Student: The target is the cellobiose PTS EIIA protein from Lactobacillaceae: MVEDERMQVIMGLIMHGGNAKSQAFQAIQLAKVGDFDGAKAAIAQADQSIKAAHDTQTDMLTKEAQGEHAKVDLYMVHAQDHVMNGITFRDLAVEMIAIYQKITDK

The starting binder is this nanobody: DVQLVESGGGLVQAGGSLRLSCAASGFTFSKYILYWGRQAPGKGREWVSGINGSLGLTAYASSVKGRFTISRDNAKNTLYLQMNNLKPEDTALYYCARKGKGATGFDEGAYWGQGTQVTVSS

The predicted pose of the binder on its target:
Amino acid sequence: MVEDERMQVIMGLIMHGGNAKSQAFQAIQLAKVGDFDGAKAAIAQADQSIKAAHDTQTDMLTKEAQGEHAKVDLYMVHAQDHVMNGITFRDLAVEMIAIYQKITDK
Amino acid sequence: DVQLVESGGGLVQAGGSLRLSCAASGFTFSKYILYWGRQAPGKGREWVSGINGSLGLTAYASSVKGRFTISRDNAKNTLYLQMNNLKPEDTALYYCARKGKGATGFDEGAYWGQGTQVTVSS
Repeated sequence: MVEDERMQVIMGLIMHGGNAKSQAFQAIQLAKVGDFDGAKAAIAQADQSIKAAHDTQTDMLTKEAQGEHAKVDLYMVHAQDHVMNGITFRDLAVEMIAIYQKITDK
Repeated sequence: DVQLVESGGGLVQAGGSLRLSCAASGFTFSKYILYWGRQAPGKGREWVSGINGSLGLTAYASSVKGRFTISRDNAKNTLYLQMNNLKPEDTALYYCARKGKGATGFDEGAYWGQGTQVTVSS
């Protein structure tokens, strides 16, 4: 029961991080062809995926502060890597979109 | 009236190639960003590729990059999708779309055709 719930959290983090990365990549592609409205919408979708991941992590950090220490293993580390990759990729995608906007404005 | 008519779909073996066409009318073709999208059975619409009107810049979904090539012929008001090294997961109804002004989603406010079926057998 507790291990099943923990694995669902792990899989959710992987999914949310992966979705954020994929949505940020699509934002870059849309900006490349000049679809800046579409790029902005794709970033908003990535932000929703990151928020879902963050809410899951905040719940875990709250339990940690209350003395409920989460098991840290390779599955949890892997899930965290996906979340961090999604966040970093989204932040870089925003900069890439700004570059494409500046190029299009010339 | 904006019209987009897709053609060129069919049944092909995995590893094969198809070239889709989209005949456009009712708007200044060269002015607009154009897209290819696809919809597999039981799934939502998926953006596949895009091409802008003025600079000919192209963009691709990661799942098709390196295998598919989008192009346009402004003299013929025709959009193309060359699909190489086809896989069973490419099986879908393929449609072209014109980006709607002010639209935020790729298929929001877009004009699109009825589509052409591509079926890839293993």

Tutor: All the structures and outcomes here are predicted rather than measured, so real binding may differ.

Student: The first trial is I33W/I51L/N52T. The binder's I33 rests on target V33, G34 and D35, while its N52 contacts that valine and its I51 grazes it. What happens?

Tutor: It ranks worse than the start, which remains the working design. No reliable pose emerges. Tryptophan may be too bulky against the target's G34–D35 loop, but the three changes cannot be separated.

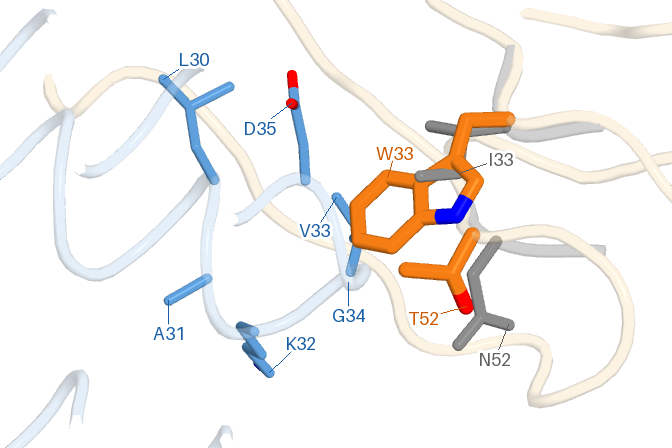
I33W and N52T overlaid on the earlier pose near target V33, G34 and D35, with old side chains gray, new ones orange and target residues blue. The close-ups each come from a single predicted structure, whose polar contacts are dashed; the text follows the consensus of the predictions, so the two can differ.

Student: What about I51M/L57F/K99V/G102H? Binder K99 forms a salt bridge with target D35. The others make only light contact: I51 with target V33, L57 with K32 and V33, and G102 with D37.

Tutor: This is predicted to weaken binding, and the binder's placement is uncertain. Valine cannot form a salt bridge, which is one plausible cost.

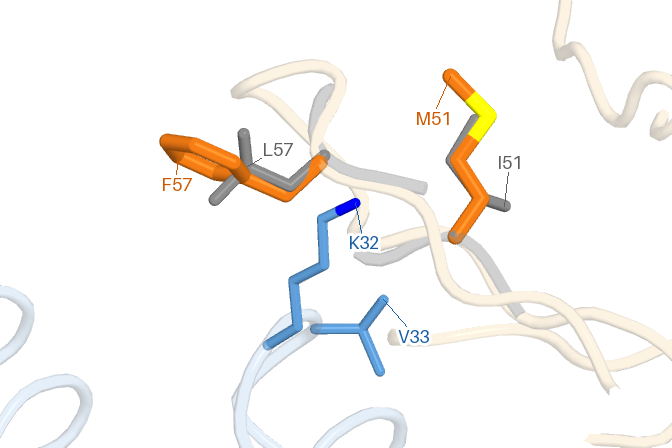
L57F and I51M overlaid on the earlier pose beside target K32 and V33.

Student: And N52R/L57I/A103G? Binder N52 and L57 lie by target V33, and A103 brushes target D37 and G38.

Tutor: It ranks about the same and is not kept. R52 still meets target V33, I57 settles against target K32, and G103 grazes target D37, so the contacts change little.

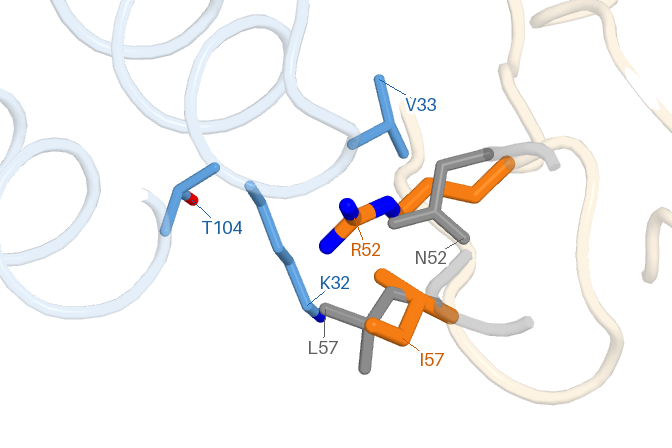
N52R and L57I with target K32, V33 and T104.

Student: Next is G50L/A59D/G102A/A103D. Binder A59 sits against target Q29, G50 just reaches target V33, and the other two skim target D37.

Tutor: That is computed to be strongly unfavorable, with no dependable pose. Small residues may be needed at binder positions 50 and 59, close to the target helix, though neither change is isolated.

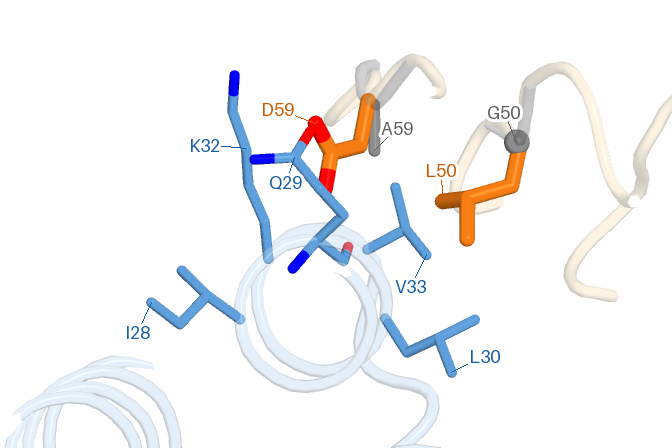
A59D and G50L overlaid on the earlier pose near target Q29, K32 and V33.

Student: What does A103G do alone, given the alanine's faint contact with target D37 and G38?

Tutor: The ranking is essentially unchanged, so alanine stays. Glycine still brushes target D37, suggesting that the methyl group adds little.

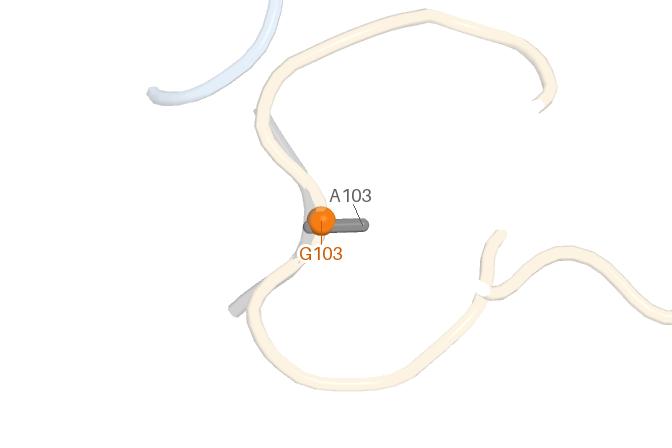
A103G, with no target residue near enough to show.

Student: How about L57R? This CDR2 leucine only skims target K32 and V33.

Tutor: It is predicted to strengthen binding and becomes the working design. R57 hydrogen-bonds to target T104 and the backbone of target K32. Binder N52 also gains a hydrogen bond to the target's V33 backbone, and binder A59 now meets K32. Arginine's long reach and hydrogen-bond donors probably engage polar groups that leucine cannot.

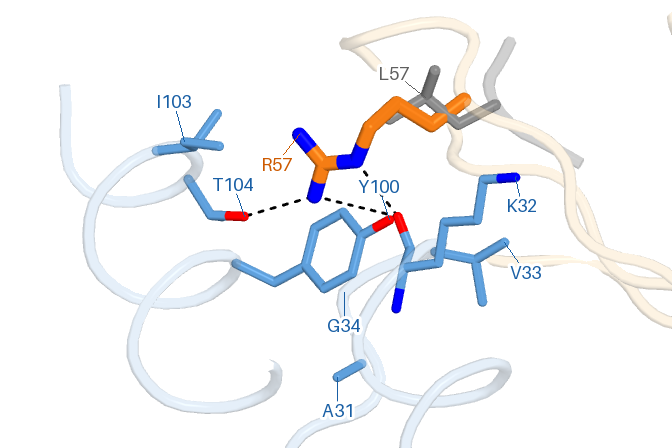
L57R among target K32, V33, Y100 and T104.

Student: Then comes Y35R/G50R/N52S/R57K. Binder Y35 hydrogen-bonds to target D35, G50 grazes target V33, and N52 and R57 make the bonds you just described.

Tutor: It ranks far worse and cannot be placed reliably. Three hydrogen-bonding residues change while a glycine becomes bulky, so several causes are possible.

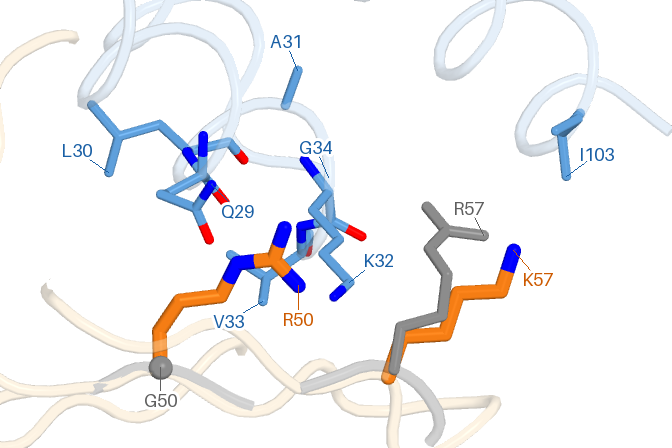
R57K and G50R overlaid on the earlier pose near target Q29, K32 and V33.

Student: And Y35R alone, replacing the tyrosine that both leans on and bonds to target D35?

Tutor: It is predicted to weaken binding greatly, leaving no trustworthy pose. Arginine might seem a natural partner for aspartate, but the site appears to favor tyrosine's ring and precisely placed hydroxyl.

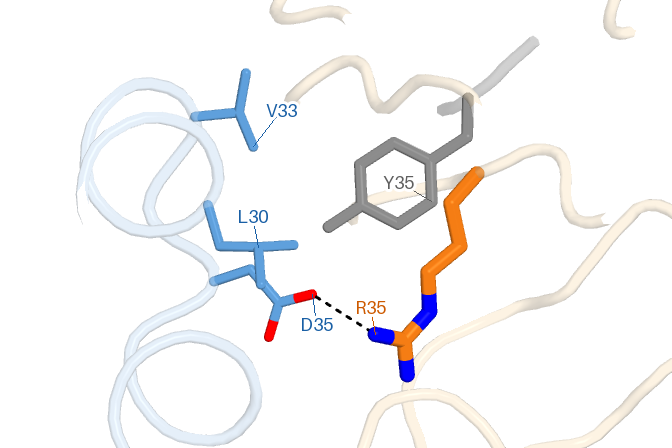
Y35R with target L30, V33 and D35.

Student: What of N52R/G56D/G105N/F106W? Binder N52 touches target V33 and bonds to its backbone. The others have no consistent contact.

Tutor: This ranks better, and all four changes carry forward. R52 stays against target V33 without the hydrogen bond, W106 reaches target L30, and N105 brushes target A41 and Q45. Binder R57 also presses against target T104. The larger ring covering a hydrophobic leucine may help, but the gain belongs to the set.

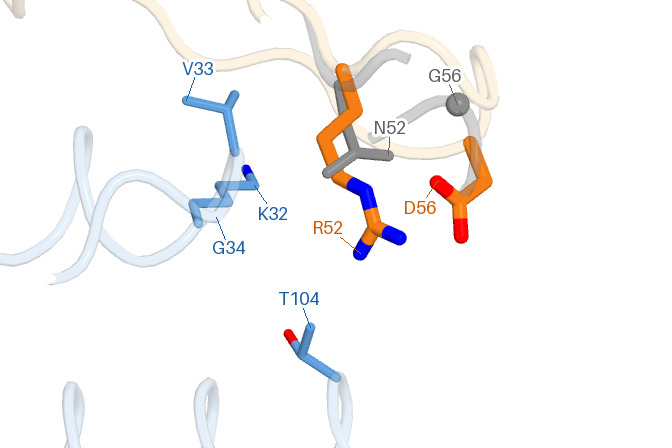
N52R and G56D with target K32, V33, G34 and T104.

Student: Next, I33Y/G50M/R57S. Binder I33 covers target V33 through D35, G50 began beside target V33, and R57 holds target K32 and T104.

Tutor: The combination is computed to be highly unfavorable, and its pose is unresolved. Serine probably falls short of arginine's partners, while the two larger residues may crowd the interface.

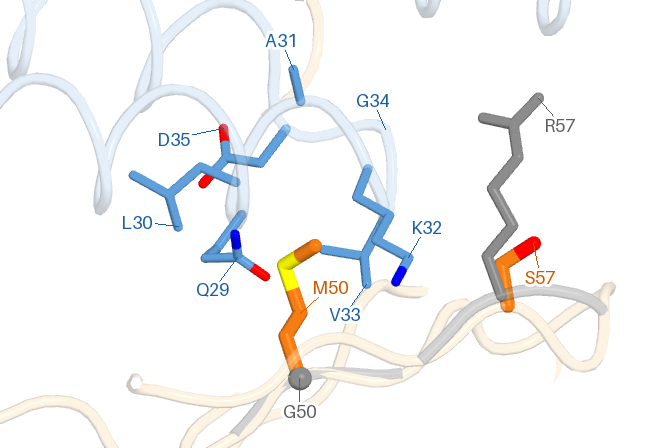
R57S and G50M overlaid on the earlier pose near target L30, K32 and V33.

Student: How does I33H/A59Y/K99R/N105I fare? Besides I33's loop contact, it involves binder A59 on target Q29 and K32, K99's salt bridge to target D35, and N105's light touch on target A41 and Q45.

Tutor: It ranks far worse, with no credible placement. Arginine preserves the charge at 99, so altered shape, such as tyrosine's bulk at 59, is a possible cause.

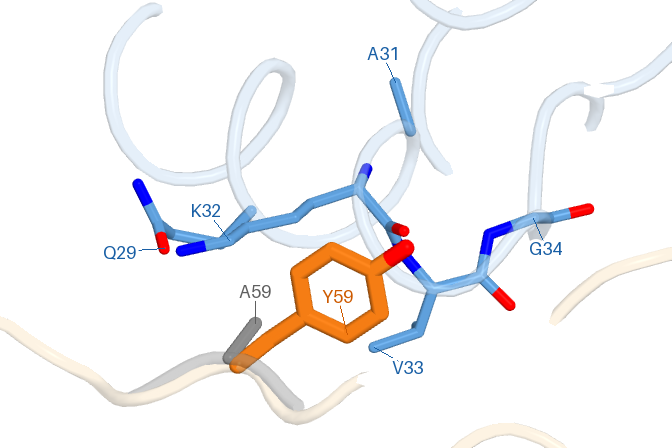
A59Y overlaid on the earlier pose beside target Q29 and K32.

Student: And I33L/R52Y/R57T/T104S? Binder I33 and R52 share target V33, and R57 bonds to target T104. The binder's own T104, changed here, skims target D37, G38 and A41.

Tutor: Binding is predicted to weaken sharply. Without a reliable pose, I can only suspect the loss of both CDR2 arginines.

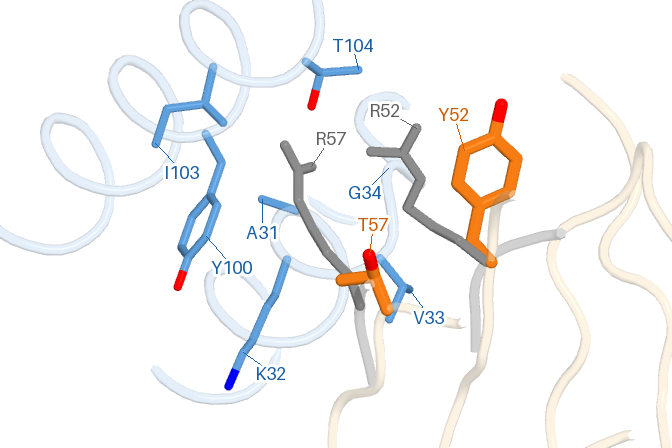
R57T and R52Y overlaid on the earlier pose near target K32, V33 and T104.

Student: What about just I33M, at the contact with target V33, G34 and D35?

Tutor: It ranks worse. Methionine keeps target G34 and D35 but loses V33. Binder Y35 and W47 lose target L30 and Q26, respectively, although binder T58 gains a backbone hydrogen bond to target K32. Isoleucine's branched shape seems to fit better than a flexible chain.

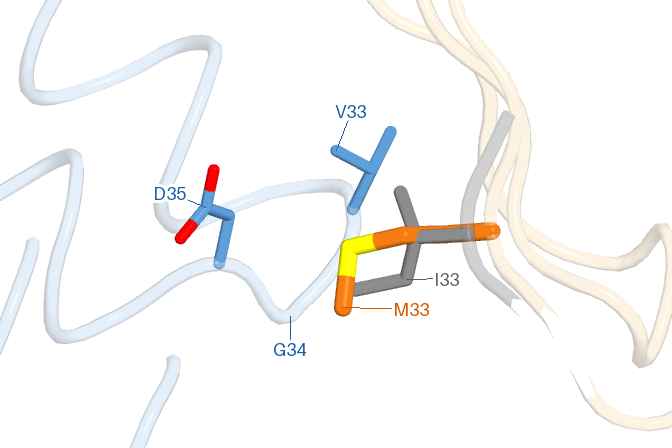
I33M against target V33, G34 and D35.

Student: Next is R57L/N105G/W106F. Binder R57 engages target K32 and T104, N105 grazes target A41 and Q45, and W106 lies on target L30.

Tutor: This is computed to be very unfavorable. L57 and G105 make only glancing contacts, and both F106 and binder Y35 lose target L30. New hydrogen bonds from binder R52, T58 and Y60 apparently cannot compensate.

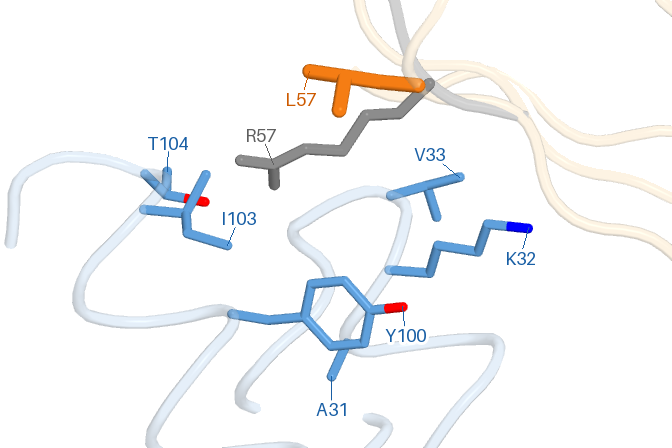
R57L with target K32, V33 and T104.

Student: Suppose W106 stays, with R57L/N105G/D107L? The first two start from those same contacts, and binder D107 has no lasting one.

Tutor: That also ranks far worse. L57 and G105 again touch only lightly, L107 finds no partner, and binder W47 loses target Q26. The same new hydrogen bonds appear. Given the gain from L57R alone, losing R57 is the likeliest cause.

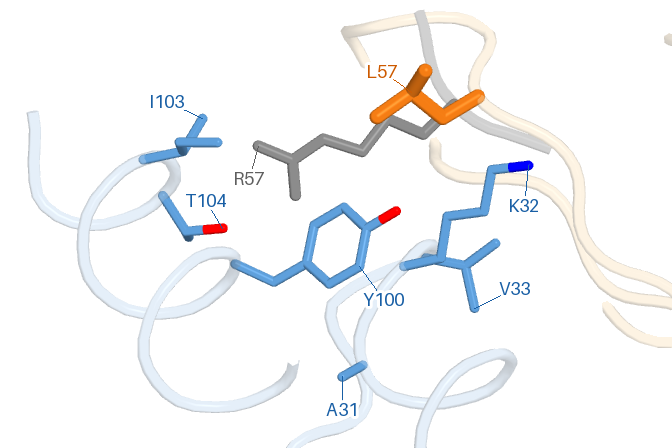
R57L near target K32, I103 and T104.

Student: What about R52I, where the arginine rests on target V33?

Tutor: It is predicted to weaken binding substantially. Isoleucine still touches that valine, and binder T58 and Y60 gain backbone hydrogen bonds, but R57 loses its packing against target T104. A polar residue at 52 may help position R57, though the contacts hardly explain so large a drop.

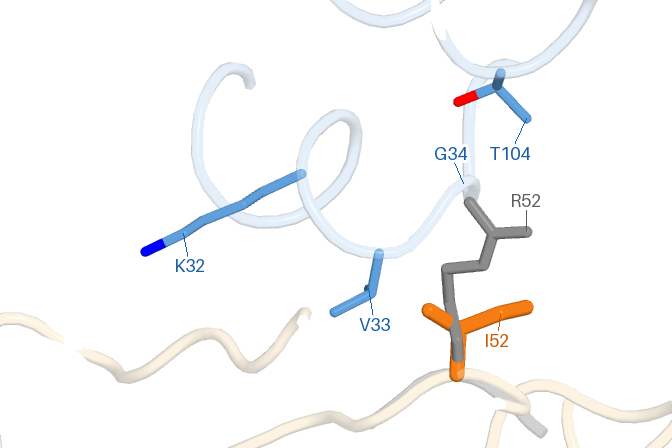
R52I with target K32, V33, G34 and T104.

Student: And E108T, at a CDR3 position with no regular target contact?

Tutor: It is computed to be about neutral and is not adopted. Threonine finds no steady partner either, which may be why.

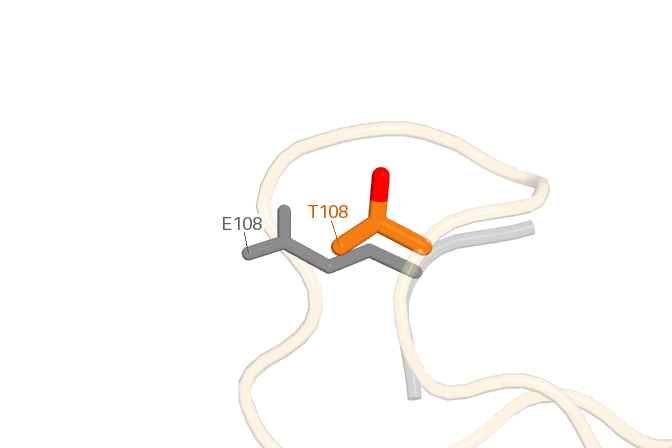
E108T, with no target residue within drawing range.

Student: How about G53P/R57L/W106F/D107E? Binder R57 contacts target K32 and T104, W106 contacts target L30, and the others have no stable partner.

Tutor: It ranks worse. L57 lies against target K32 and Y100, while binder F106 and Y35 lose target L30. Binder R52 now bonds to target T104 and the K32 backbone, and binder T58 also bonds to K32, perhaps partly replacing R57's role.

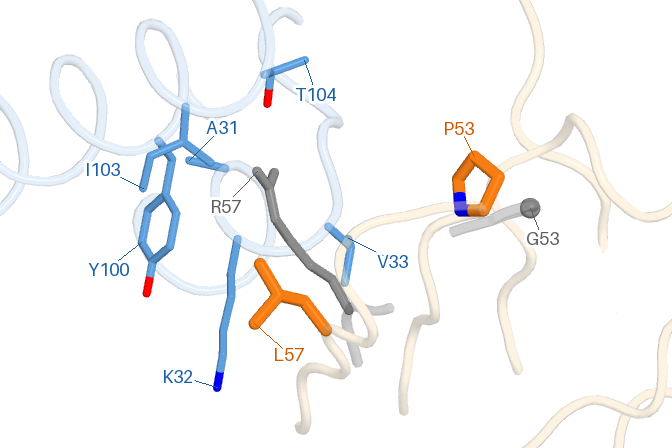
R57L and G53P with target K32, Y100 and T104.

Student: What happens with L55G/G100I/E108T? None of these binder residues consistently touches the target.

Tutor: The set is computed to be favorable and becomes the working design. The new residues make no steady contact either, and binder Y35 and R57 lose packing against target D35 and T104, respectively, while keeping their hydrogen bonds. The contacts do not explain this gain.

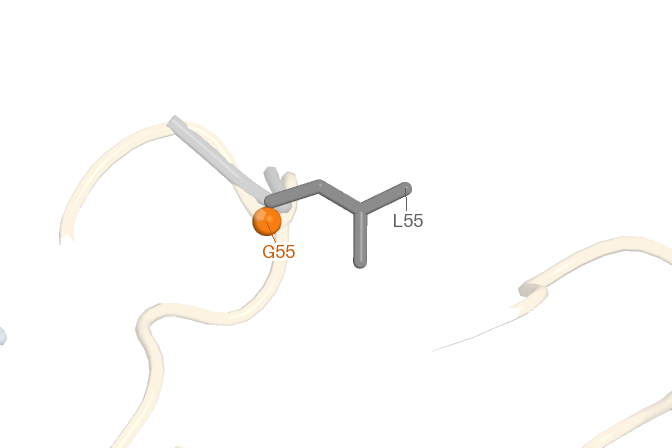
L55G, with no target residue close enough to appear.

Student: Which design is best overall?

Tutor: That one, carrying N52R/L55G/G56D/L57R/G100I/G105N/F106W/E108T. It ranks far better than the start, with moderate confidence in its predicted interface. Its sequence is: DVQLVESGGGLVQAGGSLRLSCAASGFTFSKYILYWGRQAPGKGREWVSGIRGSGDRTAYASSVKGRFTISRDNAKNTLYLQMNNLKPEDTALYYCARKIKGATNWDTGAYWGQGTQVTVSS

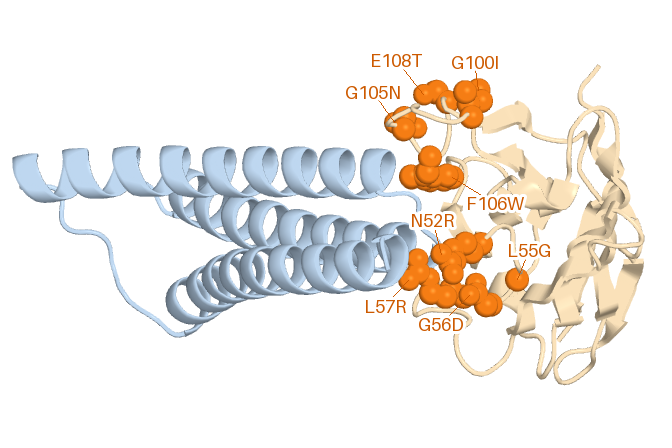
The final complex, with the target pale blue, the binder pale orange and side chains that differ from the start as orange spheres.

Student: So what does this target want from a binder?

Tutor: The predictions favor covering its helix from F25 to V33 and the following G34–D35 loop. At the loop, they favor the binder's branched I33, with Y35 hydrogen-bonding and K99 forming a salt bridge to target D35. Along the helix, binder W47 covers target Q26, Q29 and L30, small A59 meets target Q29 and K32, and S62 meets target F25, although no trial isolates these three or K99.

In CDR2, the clearest preference is arginine at 57, linking the target's K32 backbone to its T104. Binder position 52 suits arginine or asparagine against target V33. Tryptophan at binder 106 may help, but it only changes in company, and its L30 contact is not among the final design's main ones.

The predictions argue against methionine at binder position 33, arginine at 35, isoleucine at 52 and leucine at 57. Less certainly, since the evidence comes from combined changes, they also discourage larger side chains at 50 and 59 and removing the positive charge at 99.